# Recognition of a rifampin ADP-ribosyltransferase domain by a helical minibinder

A site built partly from helix and partly from loops asks a binder to fit different kinds of surface at once. On this bacterial rifampin ADP-ribosyltransferase domain-containing protein, a helix offered a nonpolar stretch flanked by charges, while nearby loops presented prolines, a phenylalanine, a methionine and polar backbone groups. The problem was to cover the nonpolar surfaces while accommodating the polar groups among them.

Target sequence: MVPQIPKPFEVYQAGVFLHGTRADLSVGDLLVPGRLSNYDRDRVMNHVYVTETLDAAVWGAEMAAGDGRCRILVVEPQGHVEDDPNVTDKKMPGNPTRSYRTKEPVRIVGEITDWVGHTEEQLQSMRAGLADLRRRGLDVIYD

Starting binder sequence: MSYEEHKAAFREVLEENREEIERLYREEGLSAVEIFEIMYAKSPGKSNLPPMIAEHIFLEYFKEAFLR

The predicted pose of the binder on its target:
């Protein structure tokens, strides 16, 4: 069995959403949006992030906080999804990584295990690129 | 290759293709993101940036070059 090498912009499978994570989740679980540490109900609500590309899902898992192993979960959003503003230019149309977010729960329906992670050089480039964006004040996170 | 070398190499791809980028945008009517995908496809062998990082670099170049 040849593992799937993630290719940028390539839709994994039509109609399938993926979620990359280090969290200890199981098929059947609902992944719900997190909350800010202050539970003020008049405040910004967090989102669950999903993608149609294996490459973006693998990046999401690799860049996730924590020390759990990287996992690529197949998910079914339970409601409306919208483009992820953190991976699209808010002033230019397009969503080349096919990345989305939702305020609604997503259900875990499967897991992909036959994938190849990014190389150490690619991981270092992502970390350096994110640091570059921070130095230039371009790392604003919209949630 | 370092991040800065990958960044420089990608910028070189963009500059080498500046006339084609302008044609795709002004004559063919492609969006900046559509053009980015085309230019990113030309970068293997020269640059190996993650797509998210490359997109930011491309859009900065594009805005400076064509959207003053």
């Amino acid at each position: 069995m040849v593992p799937q090498i993630p290719k940028p912009f390539e839709v994994y499978q039509a109609g399938v959403f993926l979620h990359g994570t280090r969290a200890d989740l199981s098929v059947g679980d609902l992944l719900v949006p997190g909350r800010l540490s202050n539970y003020d109900r008049d405040r910004v609500m967090n989102h669950v992030y999903v993608t149609e590309t294996l490459d973006a899902a693998v990046w999401g898992a690799e860049m996730a906080a924590g020390d759990g192993r990287c996992r690529i979960l197949v998910v079914e959003p339970q409601g409306h999804v919208e483009d992820d503003p953190n991976v699209t230019d808010k002033k230019m149309p397009g969503n080349p990584t096919r990345s989305y977010r939702t305020k609604e729960p997503v259900r875990i329906v499967g897991e992909i295990t036959d994938w190849v992670g990014h190389t150490e050089e690619q991981l270092q480039s992502m970390r350096a690129g994110l640091a570059d964006l921070r130095r230039r004040g371009l790392d604003v996170i919209y949630d | 290759m370092s991040y800065e070398e990958h960044k420089a190499a990608f910028r070189e791809v963009l500059e080498e293709n500046r006339e084609e980028i302008e044609r795709l945008y002004r004559e063919e009517g492609l969006s900046a993101v559509e053009i980015f995908e085309i230019m990113y496809a030309k970068s293997p062998g020269k640059s190996n940036l993650p797509p998210m990082i490359a997109e930011h670099i491309f859009l900065e170049y594009f805005k400076e070059a064509f959207l003053r």

The 68-residue binder met this site with three helices. Each candidate was made by mutating the baseline, the best design so far, and was then compared with it. All structures and outcomes here were computed predictions, not laboratory measurements.

## V33M

V33, on the binder's second helix, rested against target loop residues P93, G94 and P96. Its mutation to methionine ranked better and became the baseline. M33 touched the same residues, so the longer, more flexible side chain may simply have followed the loop's contour more closely.

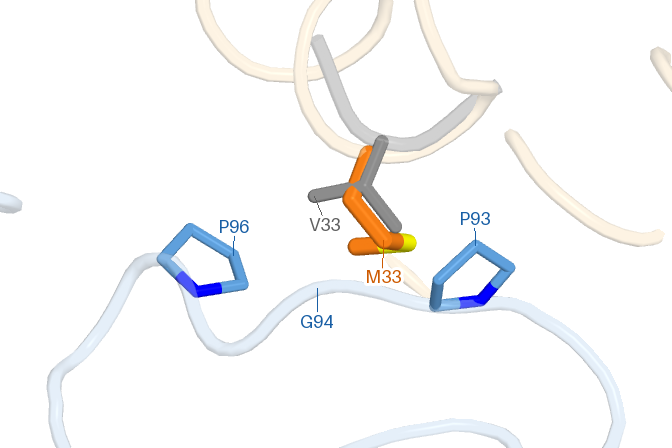
V33M beside target P93, G94 and P96, with the old side chain gray, the new one orange and target residues blue. The close-ups each come from a single predicted structure, whose polar contacts are dashed; the text follows the consensus of the predictions, so the two can differ.

## E37K

This mutation reversed the charge of binder E37, which lay against target F9 and P96 one helical turn further on. Predicted affinity was essentially unchanged, and the baseline stayed. Lysine kept both contacts, suggesting that they relied on the hydrocarbon stem common to both side chains.

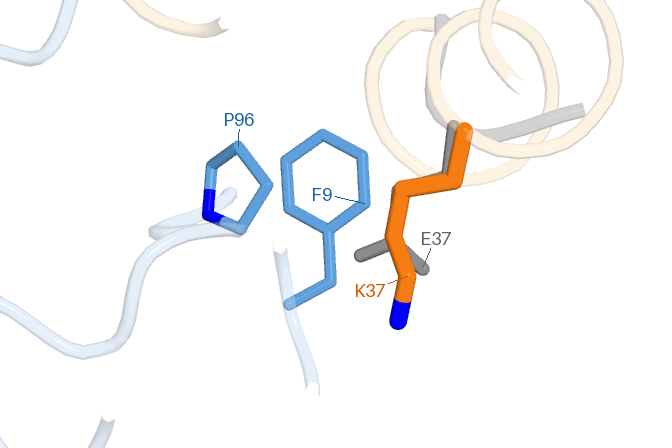
E37K beside target F9 and P96.

## M1K

The binder's first residue, M1, hydrogen-bonded to target E121 through its backbone. The lysine candidate ranked about level and was not kept. K1 only grazed E121, which suggested that this terminal hydrogen bond contributed little.

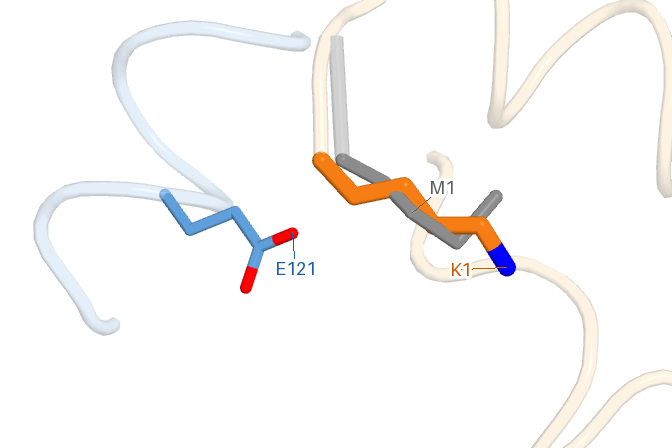
M1K near target E121.

## M33H

Histidine replaced binder M33 against target P93, G94 and P96. The mutation was computed to be unfavorable, so methionine remained. The ring kept those neighbors and added target M92, but binder F36 lost target P96 and binder L59 lost target D89. A rigid, polar ring probably suited this loop less well than a pliable nonpolar chain.

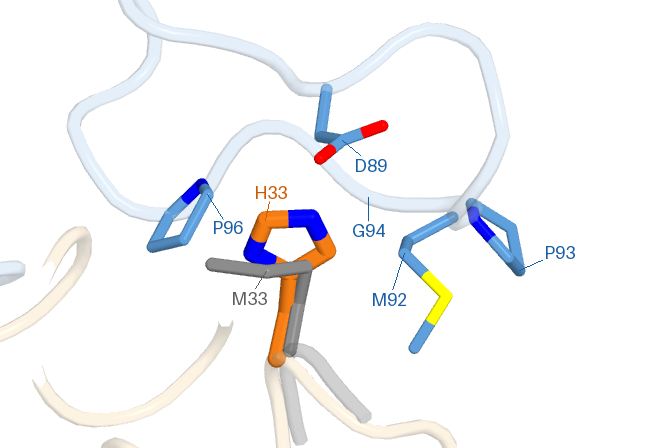
M33H among target D89, M92, P93, G94 and P96.

## N48D

Binder N48, in the loop before the third helix, made only glancing contact with target E121, Q122 and S125. With aspartate there, the candidate ranked far worse and was dropped. D48 gained a backbone hydrogen bond to target S125, as did binder S47 to target Q122, but the new carboxylate sat against E121. Repulsion between the acids likely outweighed those bonds.

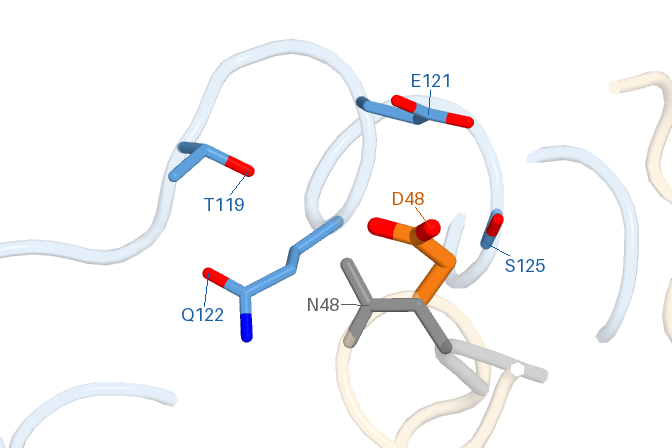
N48D near target E121, Q122 and S125.

## E55Q

On the binder's third helix, E55 lightly brushed target V87, T88, D89 and P96. Mutation to glutamine was predicted to boost binding and was carried forward. Q55 hydrogen-bonded to the backbone of V87, while binder M33 gained target T88 and binder L59 lost target D89. An amide can donate a hydrogen bond to a backbone carbonyl, as a carboxylate cannot, and removing a negative charge near D89 may also have helped.

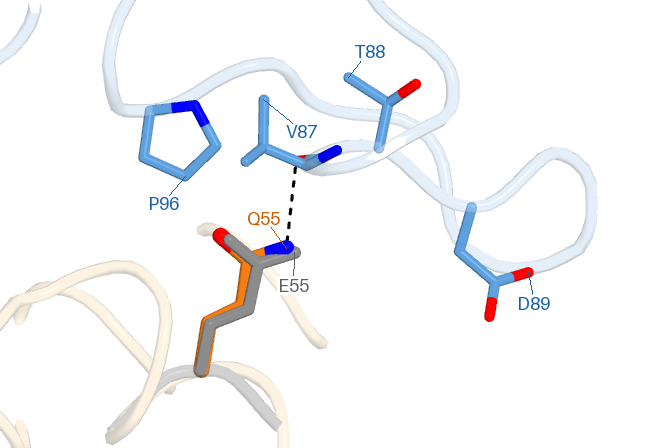
E55Q beside target V87, T88, D89 and P96.

## Y3F+H56D

Y3, on the binder's first helix, lay across target S125, A128, G129 and D132 and hydrogen-bonded to D132. Binder H56, on the third helix, touched target L133. With phenylalanine and aspartate in their places, predicted affinity decreased sharply, and neither was kept.

F3 covered the same surface without the hydrogen bond. D56 exchanged L133 for a salt bridge with target R136, and binder I53 lost target L130. Either mutation could have been responsible, and the new salt bridge apparently did not compensate.

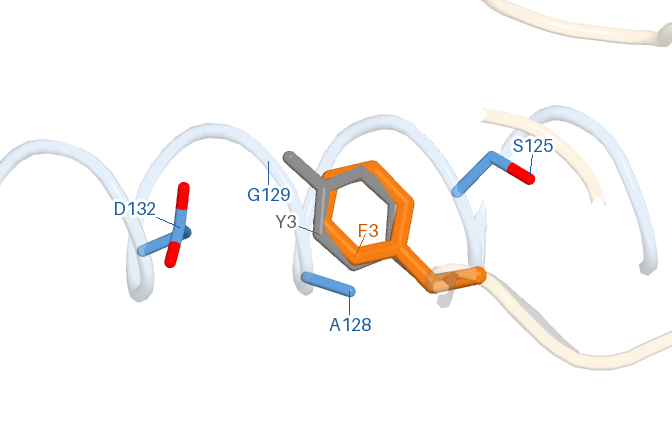
Y3F against target S125, A128, G129 and D132.

## Y3K

Lysine alone replaced binder Y3, whose ring covered the target helix between S125 and D132. The candidate ranked far worse and was set aside. It could not be placed reliably on the target, so its contacts were unknown. A flexible, charged chain presumably could not stand in for a flat ring lying over small residues.

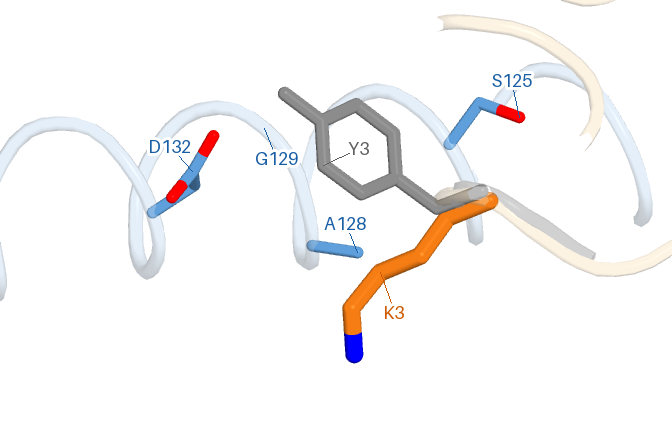
Y3K, laid onto the earlier design's pose, with target S125, A128, G129 and D132.

## Y40W+L59F

These mutations enlarged binder Y40, on the second helix against target P8 and F9, and binder L59, on the third against target M92. Together they were predicted to diminish binding and were not retained. Both new rings kept the old partners, and F59 added target D89, but binder M33 lost target T88 and P93. The extra bulk may have disturbed the fit to that loop, though neither mutation was tested alone.

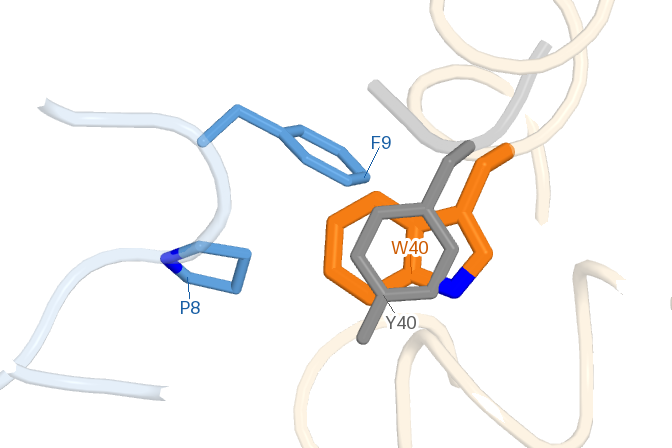
Y40W beside target P8 and F9.

## P51Y+Q55Y

Tyrosines replaced binder P51, which began the third helix against target P8 and F9, and binder Q55, the partner of the target V87 backbone. The pair was computed to be strongly unfavorable, and the baseline held.

The binder shifted on the target. Y51 additionally reached target M92 and P96, while Y55 met target M92 and P93 and made no bond to V87. Crowding, the lost hydrogen bond and the loss of proline's rigidity were all plausible causes.

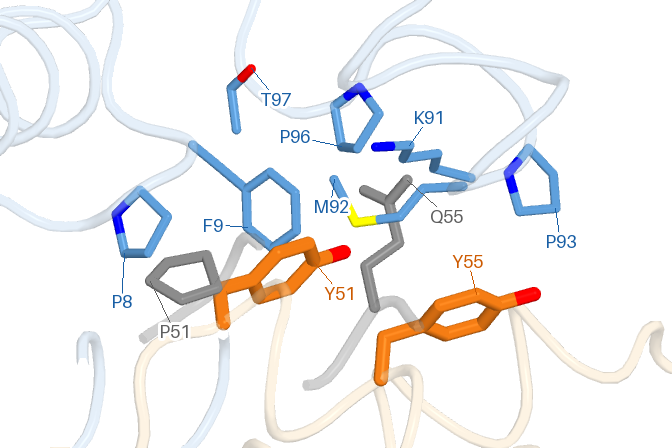
P51Y+Q55Y among target P8, F9, M92, P93 and P96.

## F36W

F36, on the binder's second helix, leaned on target F9. Predicted affinity decreased with tryptophan, so phenylalanine stayed. W36 still reached F9, but binder P51 no longer did, and binder F62 lost target M92. The larger ring may have held other parts of the binder away from their partners.

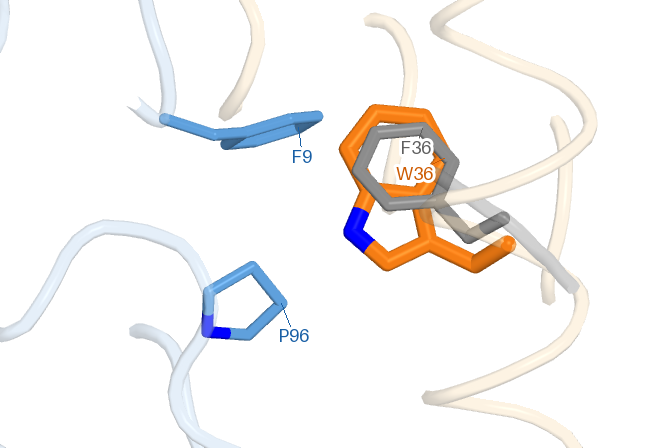
F36W near target F9 and P96.

## Y3V+K63R

Valine replaced binder Y3, which spanned target S125 to D132. Arginine replaced binder K63, a third-helix residue that formed a salt bridge with target D89 and touched target M92. The candidate ranked worse and was discarded.

R63 preserved both interactions, whereas V3 reached only target S125 and A128, and binder I53 lost target L130. Reduced coverage at position 3 seemed the likelier cause, although the mutations were not separated.

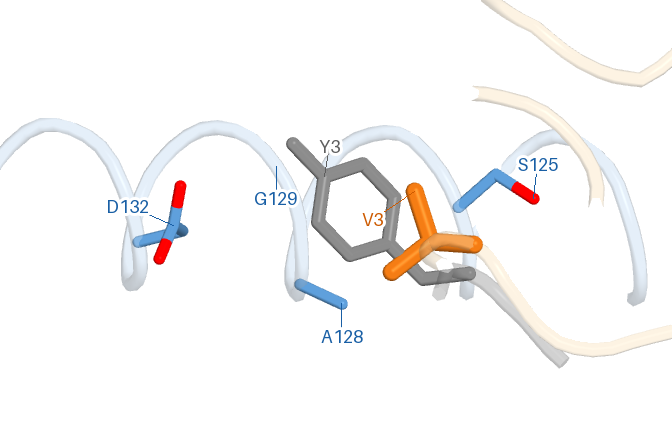
Y3V with target S125, A128, G129 and D132.

## E37K+P44E

The charge reversal at binder E37, beside target F9 and P96, returned with a mutation of binder P44, a loop residue without lasting contact with the target. Predicted affinity increased, and both mutations entered the baseline.

K37 kept the same neighbors and E44 found no stable partner, so the contacts did not explain the gain. E37K had been neutral on an earlier baseline, which hinted at a role for P44E or for the combination.

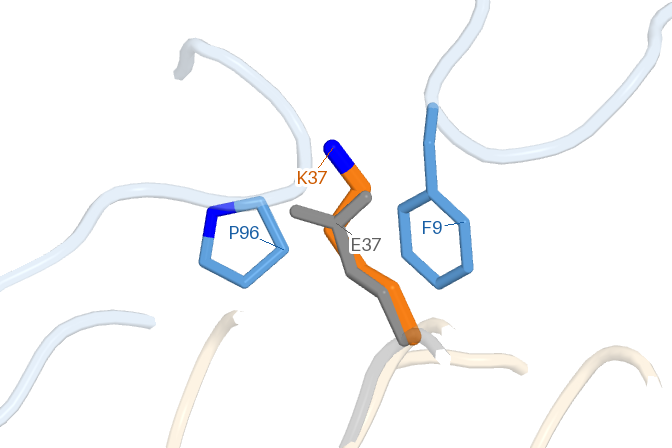
E37K with target F9 and P96.

## N48L

In this baseline, binder loop residue N48 touched target Q122. Leucine left the ranking about the same and was not adopted. L48 contacted target E121 and Q122 and made a backbone hydrogen bond to target S125. Aspartate had made that bond too, so the tolerance of leucine supported charge as the cause of the earlier penalty.

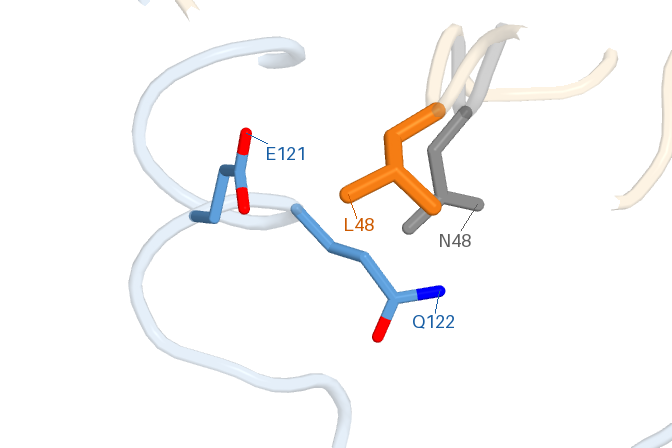
N48L beside target E121 and Q122.

## H56K

Binder H56, resting on target L133, was mutated to lysine. The change was computed to be roughly neutral, and histidine stayed. K56 maintained the L133 contact and hydrogen-bonded to the backbone of target N86. The cost of ordering and desolvating a lysine may have offset that bond.

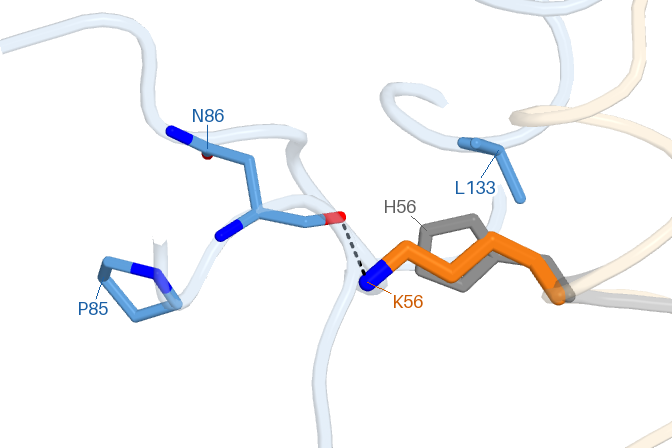
H56K near target P85, N86 and L133.

## Y3R+M52E

Charged residues replaced binder Y3, which lay over target S125, A128, G129 and D132, and binder M52, which reached from the third helix to target V87 and L130. The pair was predicted to diminish binding greatly and was rejected. No dependable bound arrangement emerged. Both mutations put charge against largely nonpolar surface, so either might have sufficed.

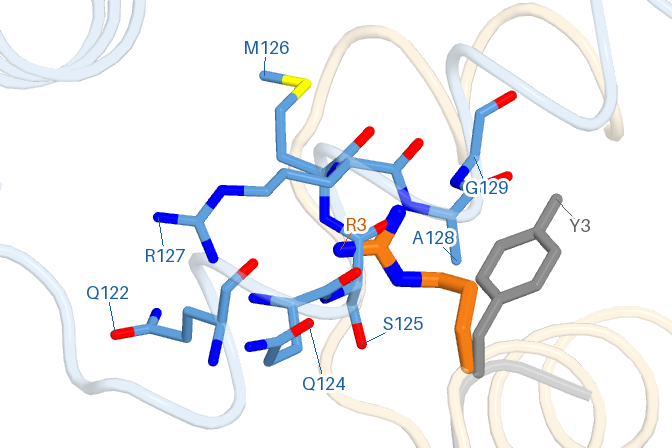
Y3R, laid onto the earlier design's pose, near target S125, M126, A128 and G129.

## I53G

I53, on the binder's third helix, nestled against target M126, G129 and L130. Removing its side chain caused a large decrease in predicted affinity, and isoleucine was kept. The glycine candidate's position on the target was uncertain. The mutation probably emptied a hydrophobic contact and may also have loosened the binder's helix.

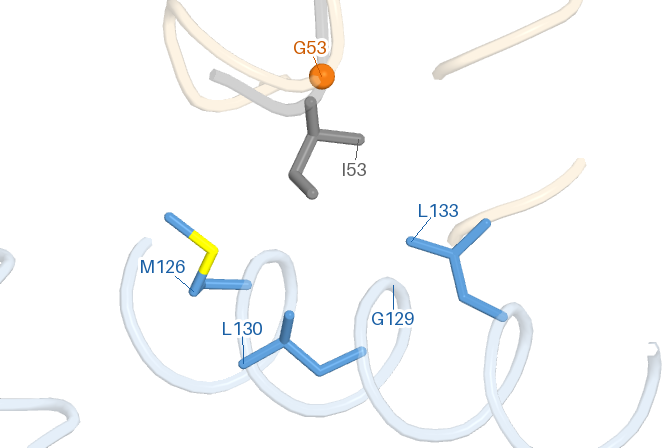
I53G with target M126, G129, L130 and L133.

## I53Q

Glutamine offered a polar side chain of similar size where binder I53 met target M126, G129 and L130. It ranked far worse, leaving the baseline intact. Q53 touched M126 and G129 but not L130. The hydrogen bond from binder Y3 to target D132 also disappeared, as did the salt bridge from binder E60 to target R136. Taken with glycine, this suggested a need for both bulk and nonpolar character.

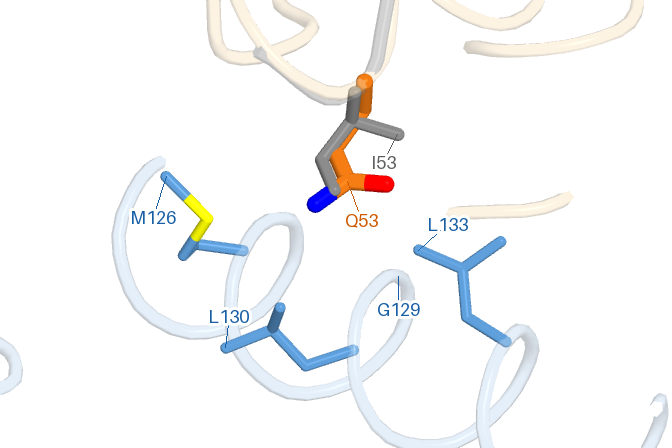
I53Q with target M126, G129, L130 and L133.

## P50L

Binder P50, in the loop just before the third helix, sat against target W59, S125 and M126. Leucine was computed to be highly unfavorable and was not kept. The complex could not be modelled with confidence. Since leucine is also nonpolar, proline's compact shape or its restraint of the backbone was probably what mattered.

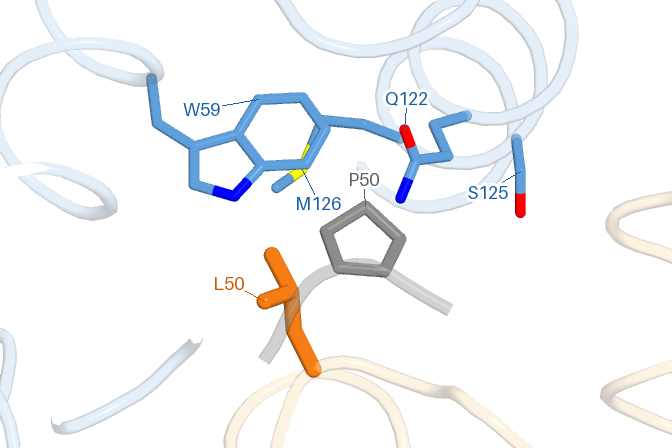
P50L near target W59, Q122, S125 and M126.

## The resulting design

The best design carried V33M+E37K+P44E+E55Q. It ranked far better than the starting binder, and its interface was predicted with confidence.

Final binder sequence: MSYEEHKAAFREVLEENREEIERLYREEGLSAMEIFKIMYAKSEGKSNLPPMIAQHIFLEYFKEAFLR

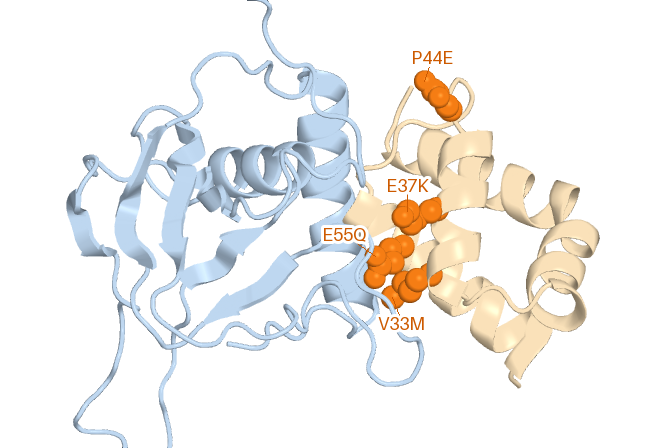
The final complex, with the target pale blue, the binder pale orange and side chains that differ from the start as orange spheres.

## What the target asked of a binder

Along the target helix, the predictions favored a close, largely nonpolar fit from binder Y3, P50 and I53. Tyrosine supplied a flat ring over target A128 and G129 and a hydrogen bond to D132. Proline gave a compact contact with target W59, and isoleucine gave hydrophobic bulk against target M126 and L130. Binder M52 extended this patch, though it was never tested alone. Salt bridges from binder K7, E60 and K63 to target D132, R136 and D89, respectively, lined the modelled interface.

At the target loops, the predictions favored flexible, nonpolar methionine at binder position 33 and a neutral hydrogen-bond donor, glutamine, at 55. Binder F36, Y40 and P51 covered the target's P8 and F9 patch, and every candidate that enlarged one of them ranked worse. Binder K37 and E44 were favored together, for no evident structural reason, while positions 1, 48 and 56 tolerated lysine, leucine and lysine, respectively.

The predictions disfavored an acid at binder position 48 beside target E121, charge at 3, histidine at 33, a polar or absent side chain at 53, and leucine in place of P50. Added hydrogen bonds and salt bridges did not reliably raise predicted affinity, least of all when they came with repulsion or a loss of nonpolar contact.